The target was a response regulator receiver domain-containing protein from Solirubrobacter.

Target sequence: MRMSVRVLLIDDDARFRSLARAVLDASGLDVIGEAGTAADGAVFAAQLEPDAILLDCGLPDGDGVMLAGQLSALPCSPRVLLTSSDPDATTAEDAVRHGACGFVRKHDLPGEGTDLLAGLA

Starting minibinder sequence: SKIEELEEKIEELEEIIEKPEKVVLKDIAKTAKILKKLTKEADKAGGKEKKAIEKEIKAVRKEHEKKFKPQMKGIEKLFKQKSKVEEKLEEAKQ

Computed backbone of the complex, before any changes:
């Protein structure tokens, strides 16, 4: 019986991905995959059909805010949470306009971010 | 009116954007299906056979990346054009 939210991490920073995996695991979320680029992230999202995606705004091959629109349009309709270490990367309003469920700073991932990924906010 | 002209331009840009967006989504779905099959095959294989499948997986991902990057840059450029028109529309409403 599946009990946890399945999460895909899309972020080019391997150190952050390790931290995020630990934070999400501690919150009962299941990290089922990782991608370091927008191209890989899009394909992995379609392939793995996650419930939620933690998506960095700044990717080496594209704008994460734009990618959120593509990901949310996939048949699996994942909740896409945008994140960044830059508080001015986007806004929650702009994120929602592009199909994401929200935007959090990376240091707000525990609590606020994990609640949004879980569909609790 | 100026507002109506700007609104019409925005709708034209949305229609122009829709086609490349659908192409990207179709390419993503096709690539994901191929990778899903190859991943299953790799999980069942061992040794030299597994390494050959993993090399094919890498090639499929590379081919997708070569198409995806310019496609997304093209879409991003169109969204920037639309955003500029949206800014003018908000200005005109003031």
């Amino acid at each position: 019986m599946r009990m946890s939210v399945r999460v895909l991490l899309i972020d080019d920073d391997a150190r952050f991905r390790s931290l995020a995996r630990a934070v999400l695991d501690a919150s009962g979320l299941d990290v089922i995959g990782e991608a370091g680029t927008a191209a890989d992230g899009a394909v992995f999202a379609a392939q793995l059909e996650p419930d939620a995606i933690l998506l960095d705004c700044g990717l080496p091959d594209g704008d994460g805010v734009m990618l959120a629109g593509q990901l949310s349009a996939l048949p699996c309709s994942p909740r896409v949470l945008l994140t960044s270490s830059d508080p001015d990367a986007t806004t929650a309003e702009d994120a929602v306009r592009h199909g994401a469920c929200g935007f959090v700073r990376k240091h707000d991932l525990p609590g606020e971010g994990t609640d949004l990924l879980a569909g609790l906010a | 009116s100026k507002i109506e002209e700007l609104e019409e331009k925005i709708e034209e840009l949305e229609e122009i954007i829709e086609k490349p967006e659908k192409v990207v989504l179709k390419d993503i779905a096709k690539t994901a299906k191929i990778l899903k099959k190859l991943t299953k095959e790799a999980d069942k294989a061992g040794g030299k056979e597994k390494k050959a499948i993993e090399k094919e997986i890498k090639a499929v991902r590379k081919e997708h990346e070569k198409k995806f990057k310019p496609q997304m840059k093209g879409i991003e450029k169109l969204f920037k054009q639309k955003s500029k028109v949206e800014e003018k529309l908000e200005e005109a409403k003031q």

All structures were computed, and each effect came from comparing predicted interfaces rather than from a measurement.

The first design carried p.Ile28Val in helix 1 of the binder, and the predicted effect was negative. Ile28 had rested against the target's Ala42, whereas the valine variant could not be placed on the target with confidence. Valine is one carbon smaller and may have fallen short of a side chain as small as alanine. The starting binder remained the parent sequence.

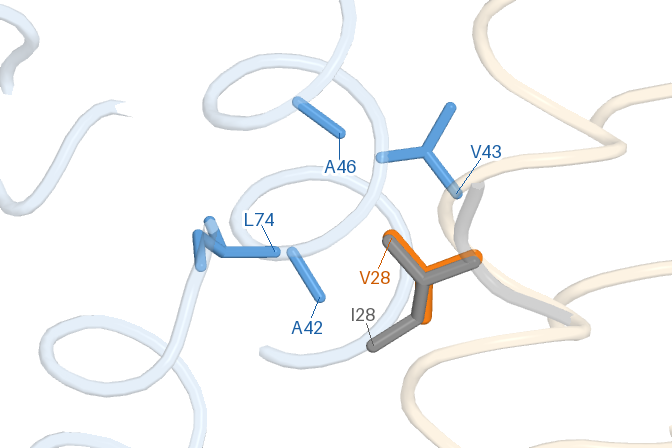
The p.Ile28Val variant laid onto the parent's pose, with the old side chain in gray, the new one in orange and target residues Ala42, Val43, Ala46 and Leu74 in blue. Here and below, any dashes link polar atoms that lie close in one sampled model; the text follows the consensus of the predictions, so the two can differ.

Pairing p.Phe68Met with p.Lys69Val in the binder's helix 2 had a negative predicted effect. The Phe68 ring had covered the target's Ala38, Ala39 and Ala42, and Lys69 had lain against target Asp61. No reliable binding arrangement emerged afterwards. A flexible methionine may cover an alanine patch less well than a flat ring, although the two mutations were not separated.

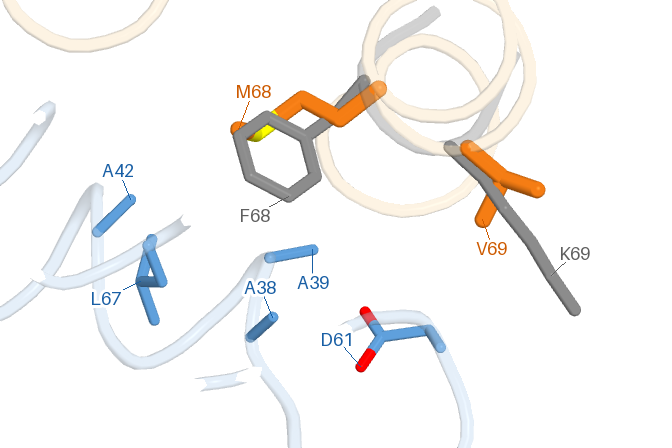
The p.Phe68Met and p.Lys69Val variant laid onto the parent's pose, near target Ala38, Ala39, Ala42, Asp61 and Leu67.

For p.Arg61Ser with p.Lys69Arg, the predicted effect was negative. The binder's Arg61 had formed a salt bridge with target Asp40 and leaned on target Phe44, and the variant's placement was uncertain. Serine is too short and uncharged to do the same job, while arginine at 69 preserved the charge beside target Asp61. Losing the bridge was a plausible cause, but either mutation could have contributed.

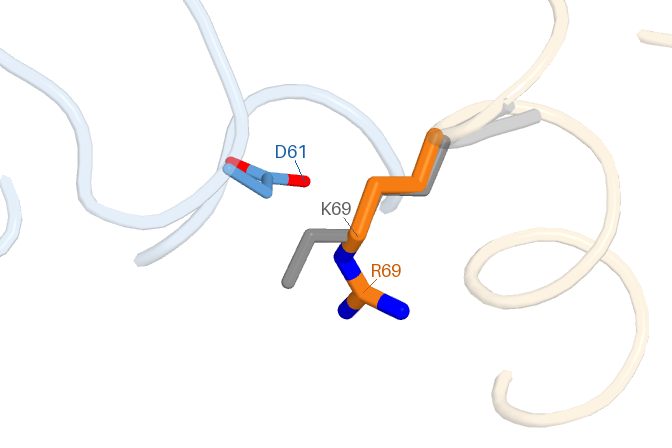
The p.Lys69Arg mutation beside target Asp61, with the variant laid onto the parent's pose.

A design combining p.His64Gln and p.Phe68Leu came out about even with the parent sequence. His64 had hydrogen-bonded to the backbone of target Ala39 and touched both that residue and Val43, but Gln64 found no consistent partner. Leu68 met target Pro110 instead of the alanine patch. Because the binder sat in a different pose, the tie said little about how either residue suited the original site, and neither was kept.

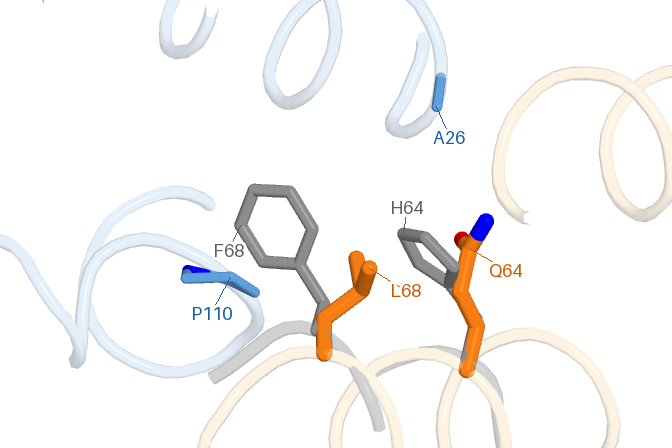
The p.Phe68Leu and p.His64Gln mutations, with the old binder laid onto the new pose and target Ala26 and Pro110 drawn.

Together, p.Leu35Ile and p.Glu65Met gave a negative predicted effect. The binder's Leu35 had contacted target Val43, and its Glu65 had contacted target Ala39. The variant had no well-defined position on the target, so the altered branching at 35 and the lost charge at 65 both remained possible causes.

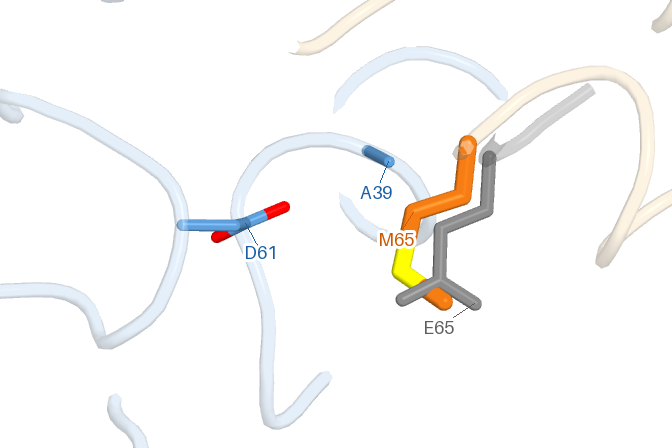
The p.Glu65Met mutation with target Ala39 and Asp61.

The predicted effect of p.Glu65Ser alone was strongly negative. Glutamate had reached target Ala39, and with serine the binder no longer docked convincingly. Serine offers little hydrocarbon surface, which may have mattered opposite an alanine methyl group.

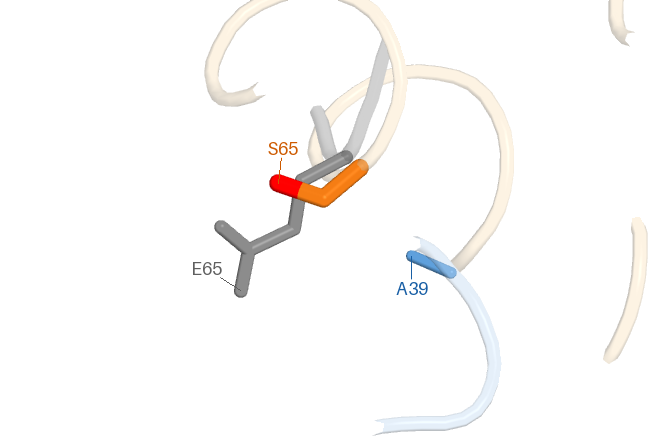
The p.Glu65Ser variant laid onto the parent's pose, next to target Ala39.

At the same position, p.Glu65Asp had a strongly negative predicted effect. The contact with target Ala39 again gave way to an uncertain placement. Aspartate retains the charge but is one methylene shorter, so negative charge alone was evidently insufficient. Like serine, it also favors a helix less than glutamate does.

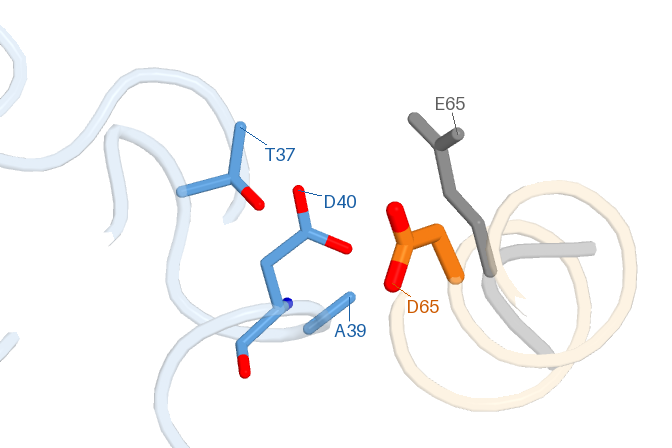
The p.Glu65Asp variant laid onto the parent's pose, near target Thr37, Ala39 and Asp40.

With p.Leu25Ile in helix 1, the predicted effect was negative. Leu25 had nestled against the target's Gln70 and Ala73, while the variant yielded no trustworthy complex. Isoleucine has the same size but branches nearer the backbone, which suggested a problem of shape. The parent sequence was still the starting binder.

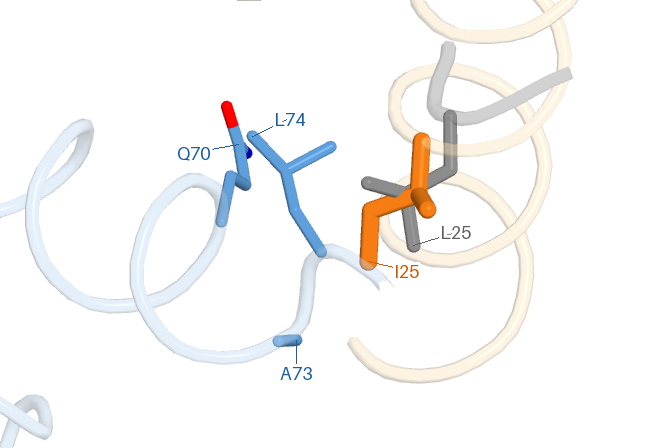
The p.Leu25Ile mutation with target Gln70, Ala73 and Leu74.

The next design introduced p.Lys69Leu, and its predicted effect was positive. Leucine lay against target Asp61 just as lysine had, so a positive charge appeared unnecessary there. Elsewhere, binder Val24 gained a contact with target Gln70, and binder Leu35 with target Gln47. The mutation may have helped the whole binder settle, though the local contact did not explain the gain. This design became the parent sequence.

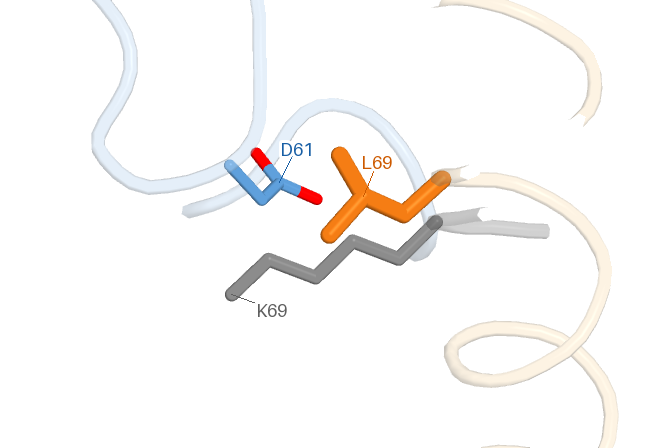
The p.Lys69Leu mutation beside target Asp61.

On that background, p.Glu21Arg produced a positive predicted effect. Glu21 had only grazed target Gln70. Arg21 lay along it, formed side-chain and backbone hydrogen bonds with it, and also bonded to the backbone of target Gly69. Arginine is long and can donate hydrogen bonds to carbonyl oxygens, which glutamate cannot, and this probably accounted for the improvement. Binder Leu35 also picked up contact with target Val43. The mutation was carried forward with Leu69.

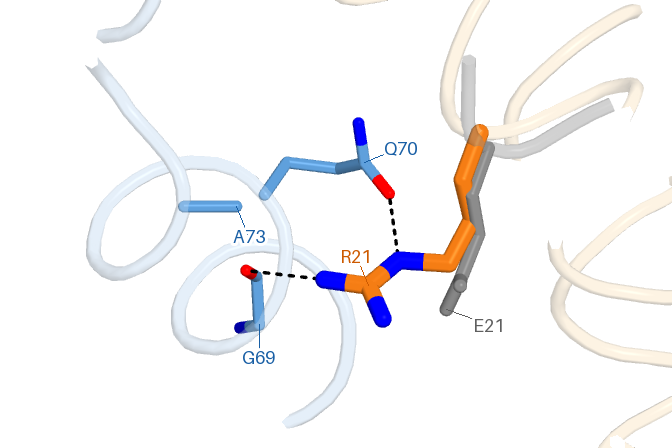
The p.Glu21Arg mutation with target Gly69, Gln70 and Ala73.

Introducing p.Ile75Pro had a strongly negative predicted effect. Ile75 had brushed the target's Met66 and Gln70, and proline retained only a faint contact with Met66. Although binder Met72 gained contact with target Leu67, Arg21 lost its hydrogen bonds to target Gly69 and Gln70. Proline lacks the backbone amide hydrogen that a helix relies on, so a distortion of helix 2 may have spread across the interface.

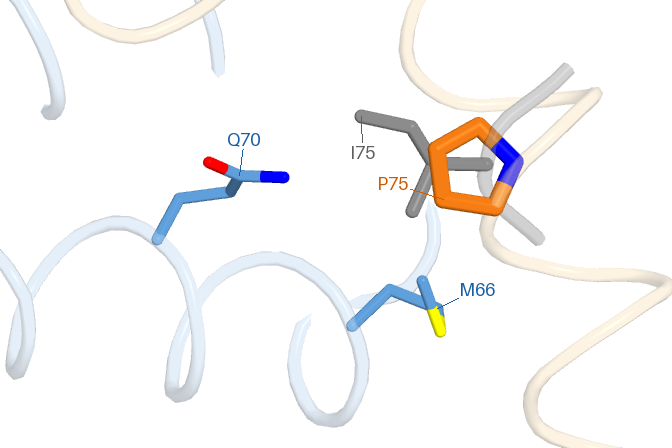
The p.Ile75Pro mutation with target Met66 and Gln70.

For p.Val24Arg, the predicted effect was large and negative. Arginine touched target Gln70 as valine had, but its neighbors suffered: Arg21 lost its hydrogen bonds with Gln70, and Leu25 came away from target Ala73. A new contact between binder Met72 and target Leu67 did not compensate. A second long, positive side chain one turn from Arg21 may have crowded or repelled it.

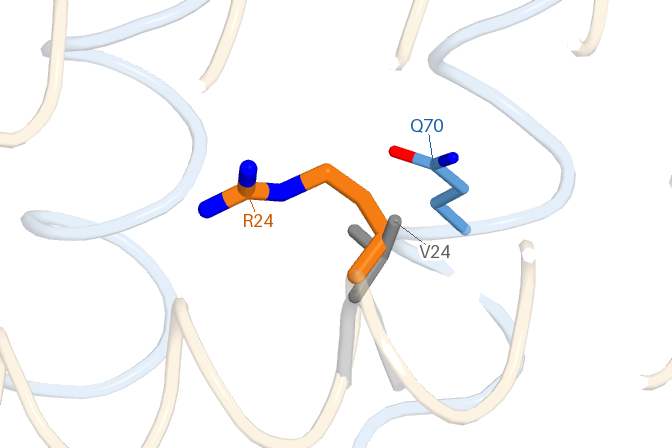
The p.Val24Arg mutation beside target Gln70.

The design with p.Ala32Tyr showed a strongly negative predicted effect. Ala32 had fitted against the target's Ala46 and Gln47, and the tyrosine variant had no dependable docking position. The two helices probably approached too closely there to admit an aromatic ring.

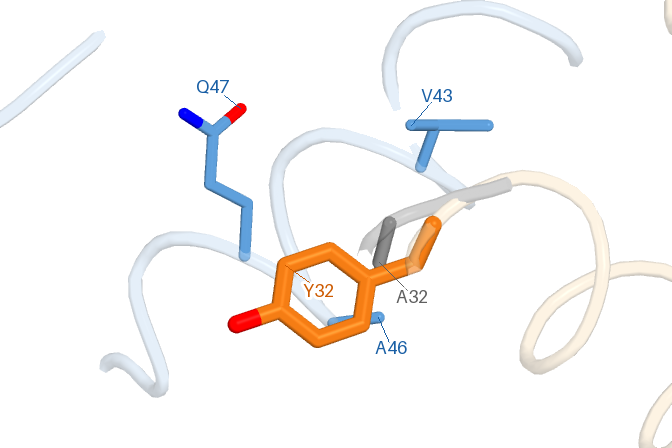
The p.Ala32Tyr mutation with target Val43, Ala46 and Gln47.

When p.His64Gln was tested alone, the predicted effect was strongly negative. Histidine had supplied a hydrogen bond to the backbone of target Ala39 and a ring against Ala39 and Val43, whereas glutamine left the binder's placement unresolved. Since glutamine can also form hydrogen bonds, the missing ring was a likely cause. The parent sequence kept His64.

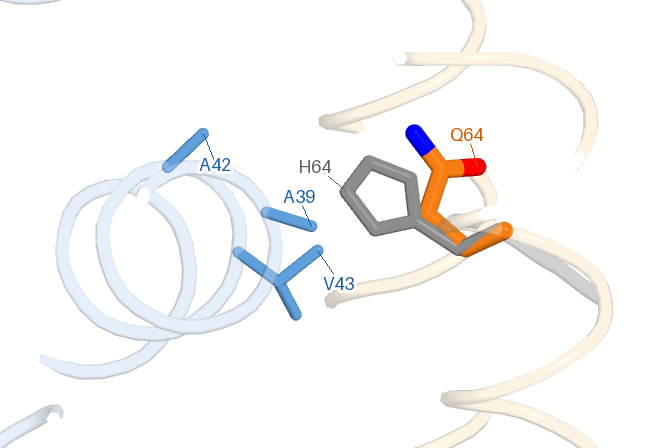
The p.His64Gln mutation with target Ala39, Ala42 and Val43.

Combining p.Leu25Asn and p.Glu65Ile had a positive predicted effect. Where Leu25 had touched target Ala73, Asn25 hydrogen-bonded to both the backbone and side chain of target Gln70 and met Leu74. Ile65 only skimmed target Ala39, but the change removed a negative charge that had sat near target Asp61. Unlike serine or aspartate, isoleucine also retained a substantial hydrocarbon surface. Binder Leu35 lost its contact with target Val43. The new hydrogen bonds, the relief of repulsion or both could have produced the gain, and both mutations entered the parent sequence.

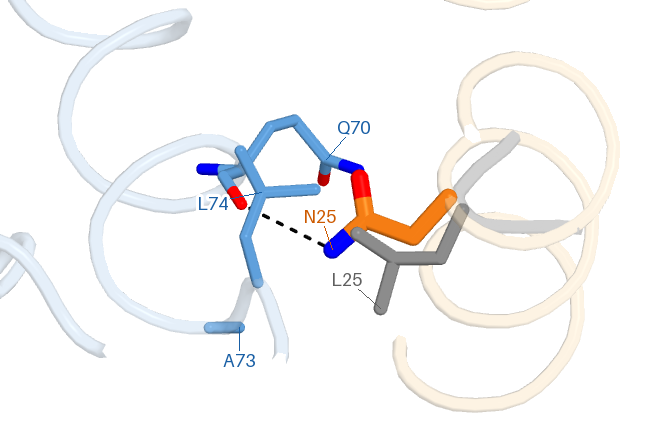
The p.Leu25Asn mutation with target Gln70, Ala73 and Leu74.

The predicted effect of p.Lys50Arg with p.His64Phe was roughly neutral. Neither lysine nor arginine at 50 made lasting contact with the target. Phe64 gave up histidine's hydrogen bond but still covered target Ala39 and Val43, as might be expected of another flat ring. The pair was not adopted.

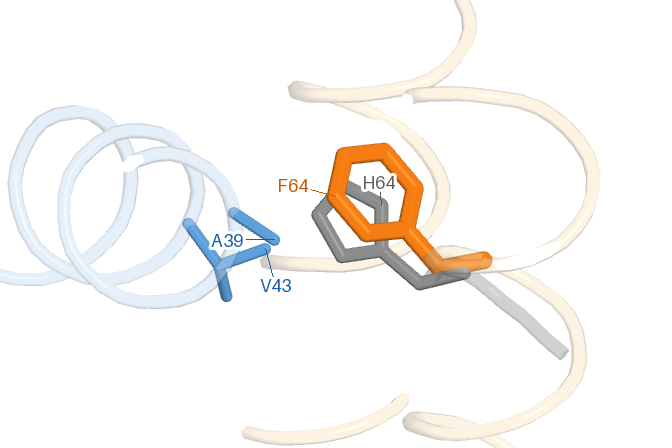
The p.His64Phe mutation in the double variant, with target Ala39 and Val43.

On its own, p.His64Phe left the prediction essentially unchanged. The ring again lay over target Ala39 and Val43 without the hydrogen bond, while binder Thr31 lost its contact with Val43. Set beside the glutamine result, this suggested that ring packing mattered more than the hydrogen bond in this pose. Histidine stayed in the parent sequence.

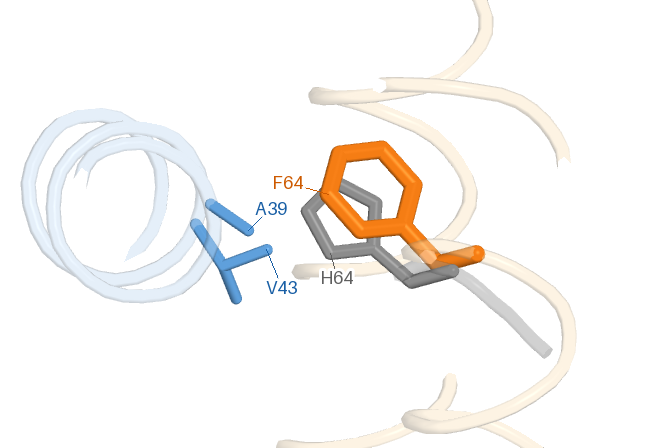
The single p.His64Phe mutation with target Ala39 and Val43.

A design carrying p.Phe68Ile and p.Ile75Thr had a strongly negative predicted effect. Phe68 had spanned target Ala38, Ala39 and Ala42, and Ile75 had lightly touched target Met66 and Gln70. The variant could not be positioned reliably. Removing the ring may have uncovered the alanine patch, but a contribution from the smaller, more polar threonine could not be excluded.

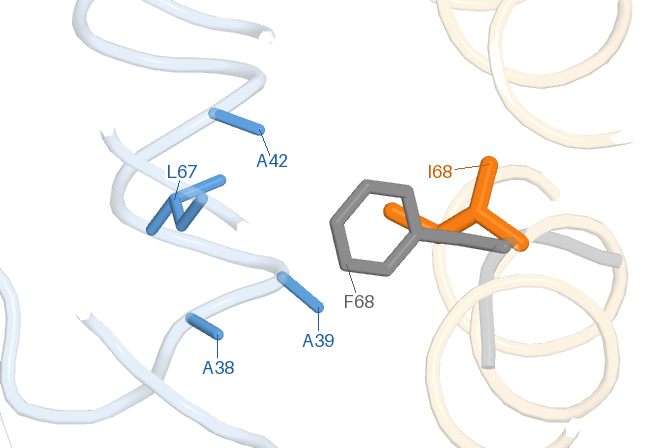
The p.Phe68Ile mutation with target Ala38, Ala39, Ala42 and Leu67.

With p.Glu76Gln, the predicted effect was strongly negative. Glu76 had sat near the like charge of target Asp63. Glutamine hydrogen-bonded to that residue and kept the contact with target Met66, and binder Ala32 gained a backbone hydrogen bond to target Gln47. These changes looked favorable and did not explain the result. Glu76 was retained.

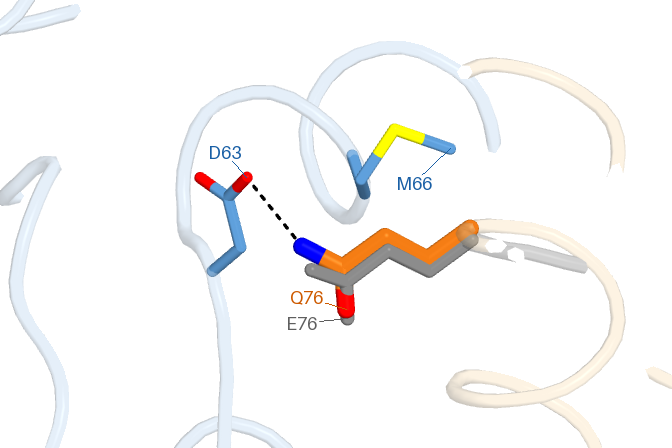
The p.Glu76Gln mutation with target Asp63 and Met66.

The best design overall carried p.Glu21Arg, p.Leu25Asn, p.Glu65Ile and p.Lys69Leu. Its predicted interface was confident and far better than that of the starting binder.

Final sequence: SKIEELEEKIEELEEIIEKPRKVVNKDIAKTAKILKKLTKEADKAGGKEKKAIEKEIKAVRKEHIKKFLPQMKGIEKLFKQKSKVEEKLEEAKQ

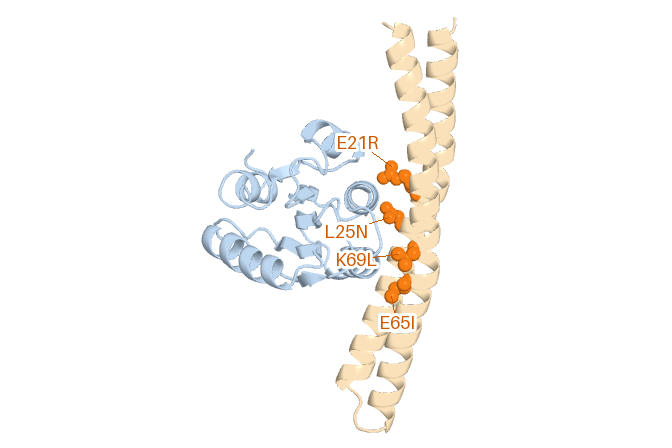
The whole final complex, with the target in pale blue, the binder in pale orange and the side chains that differ from the start as orange spheres.

Taken together, the predictions favored a binder that covered the target's small nonpolar residues from Ala38 to Ala46 and surrounded target Gln70 with hydrogen bonds. On the nonpolar patch, they favored Phe68, a ring at binder position 64 (histidine or phenylalanine), the reach of Ile28 and a small residue at 32, with Thr31 against target Val43 and Arg61 bridging to target Asp40. Around Gln70, the preferred binder had Arg21, a compact Val24 and Asn25, the last tested only together with Ile65. Leucine was preferred to lysine at 69, opposite target Asp61. Binder Met72, Glu76 and Phe79 covered target Met66, though Met72 and Phe79 were never varied.

The predictions disfavored bulky replacements at binder positions 24 and 32, isoleucine at 25, valine at 28, glutamine alone at 64, serine or aspartate at 65, and proline at 75. They also disfavored glutamine at 76, so removing an apparent charge clash was no guarantee of better predicted binding.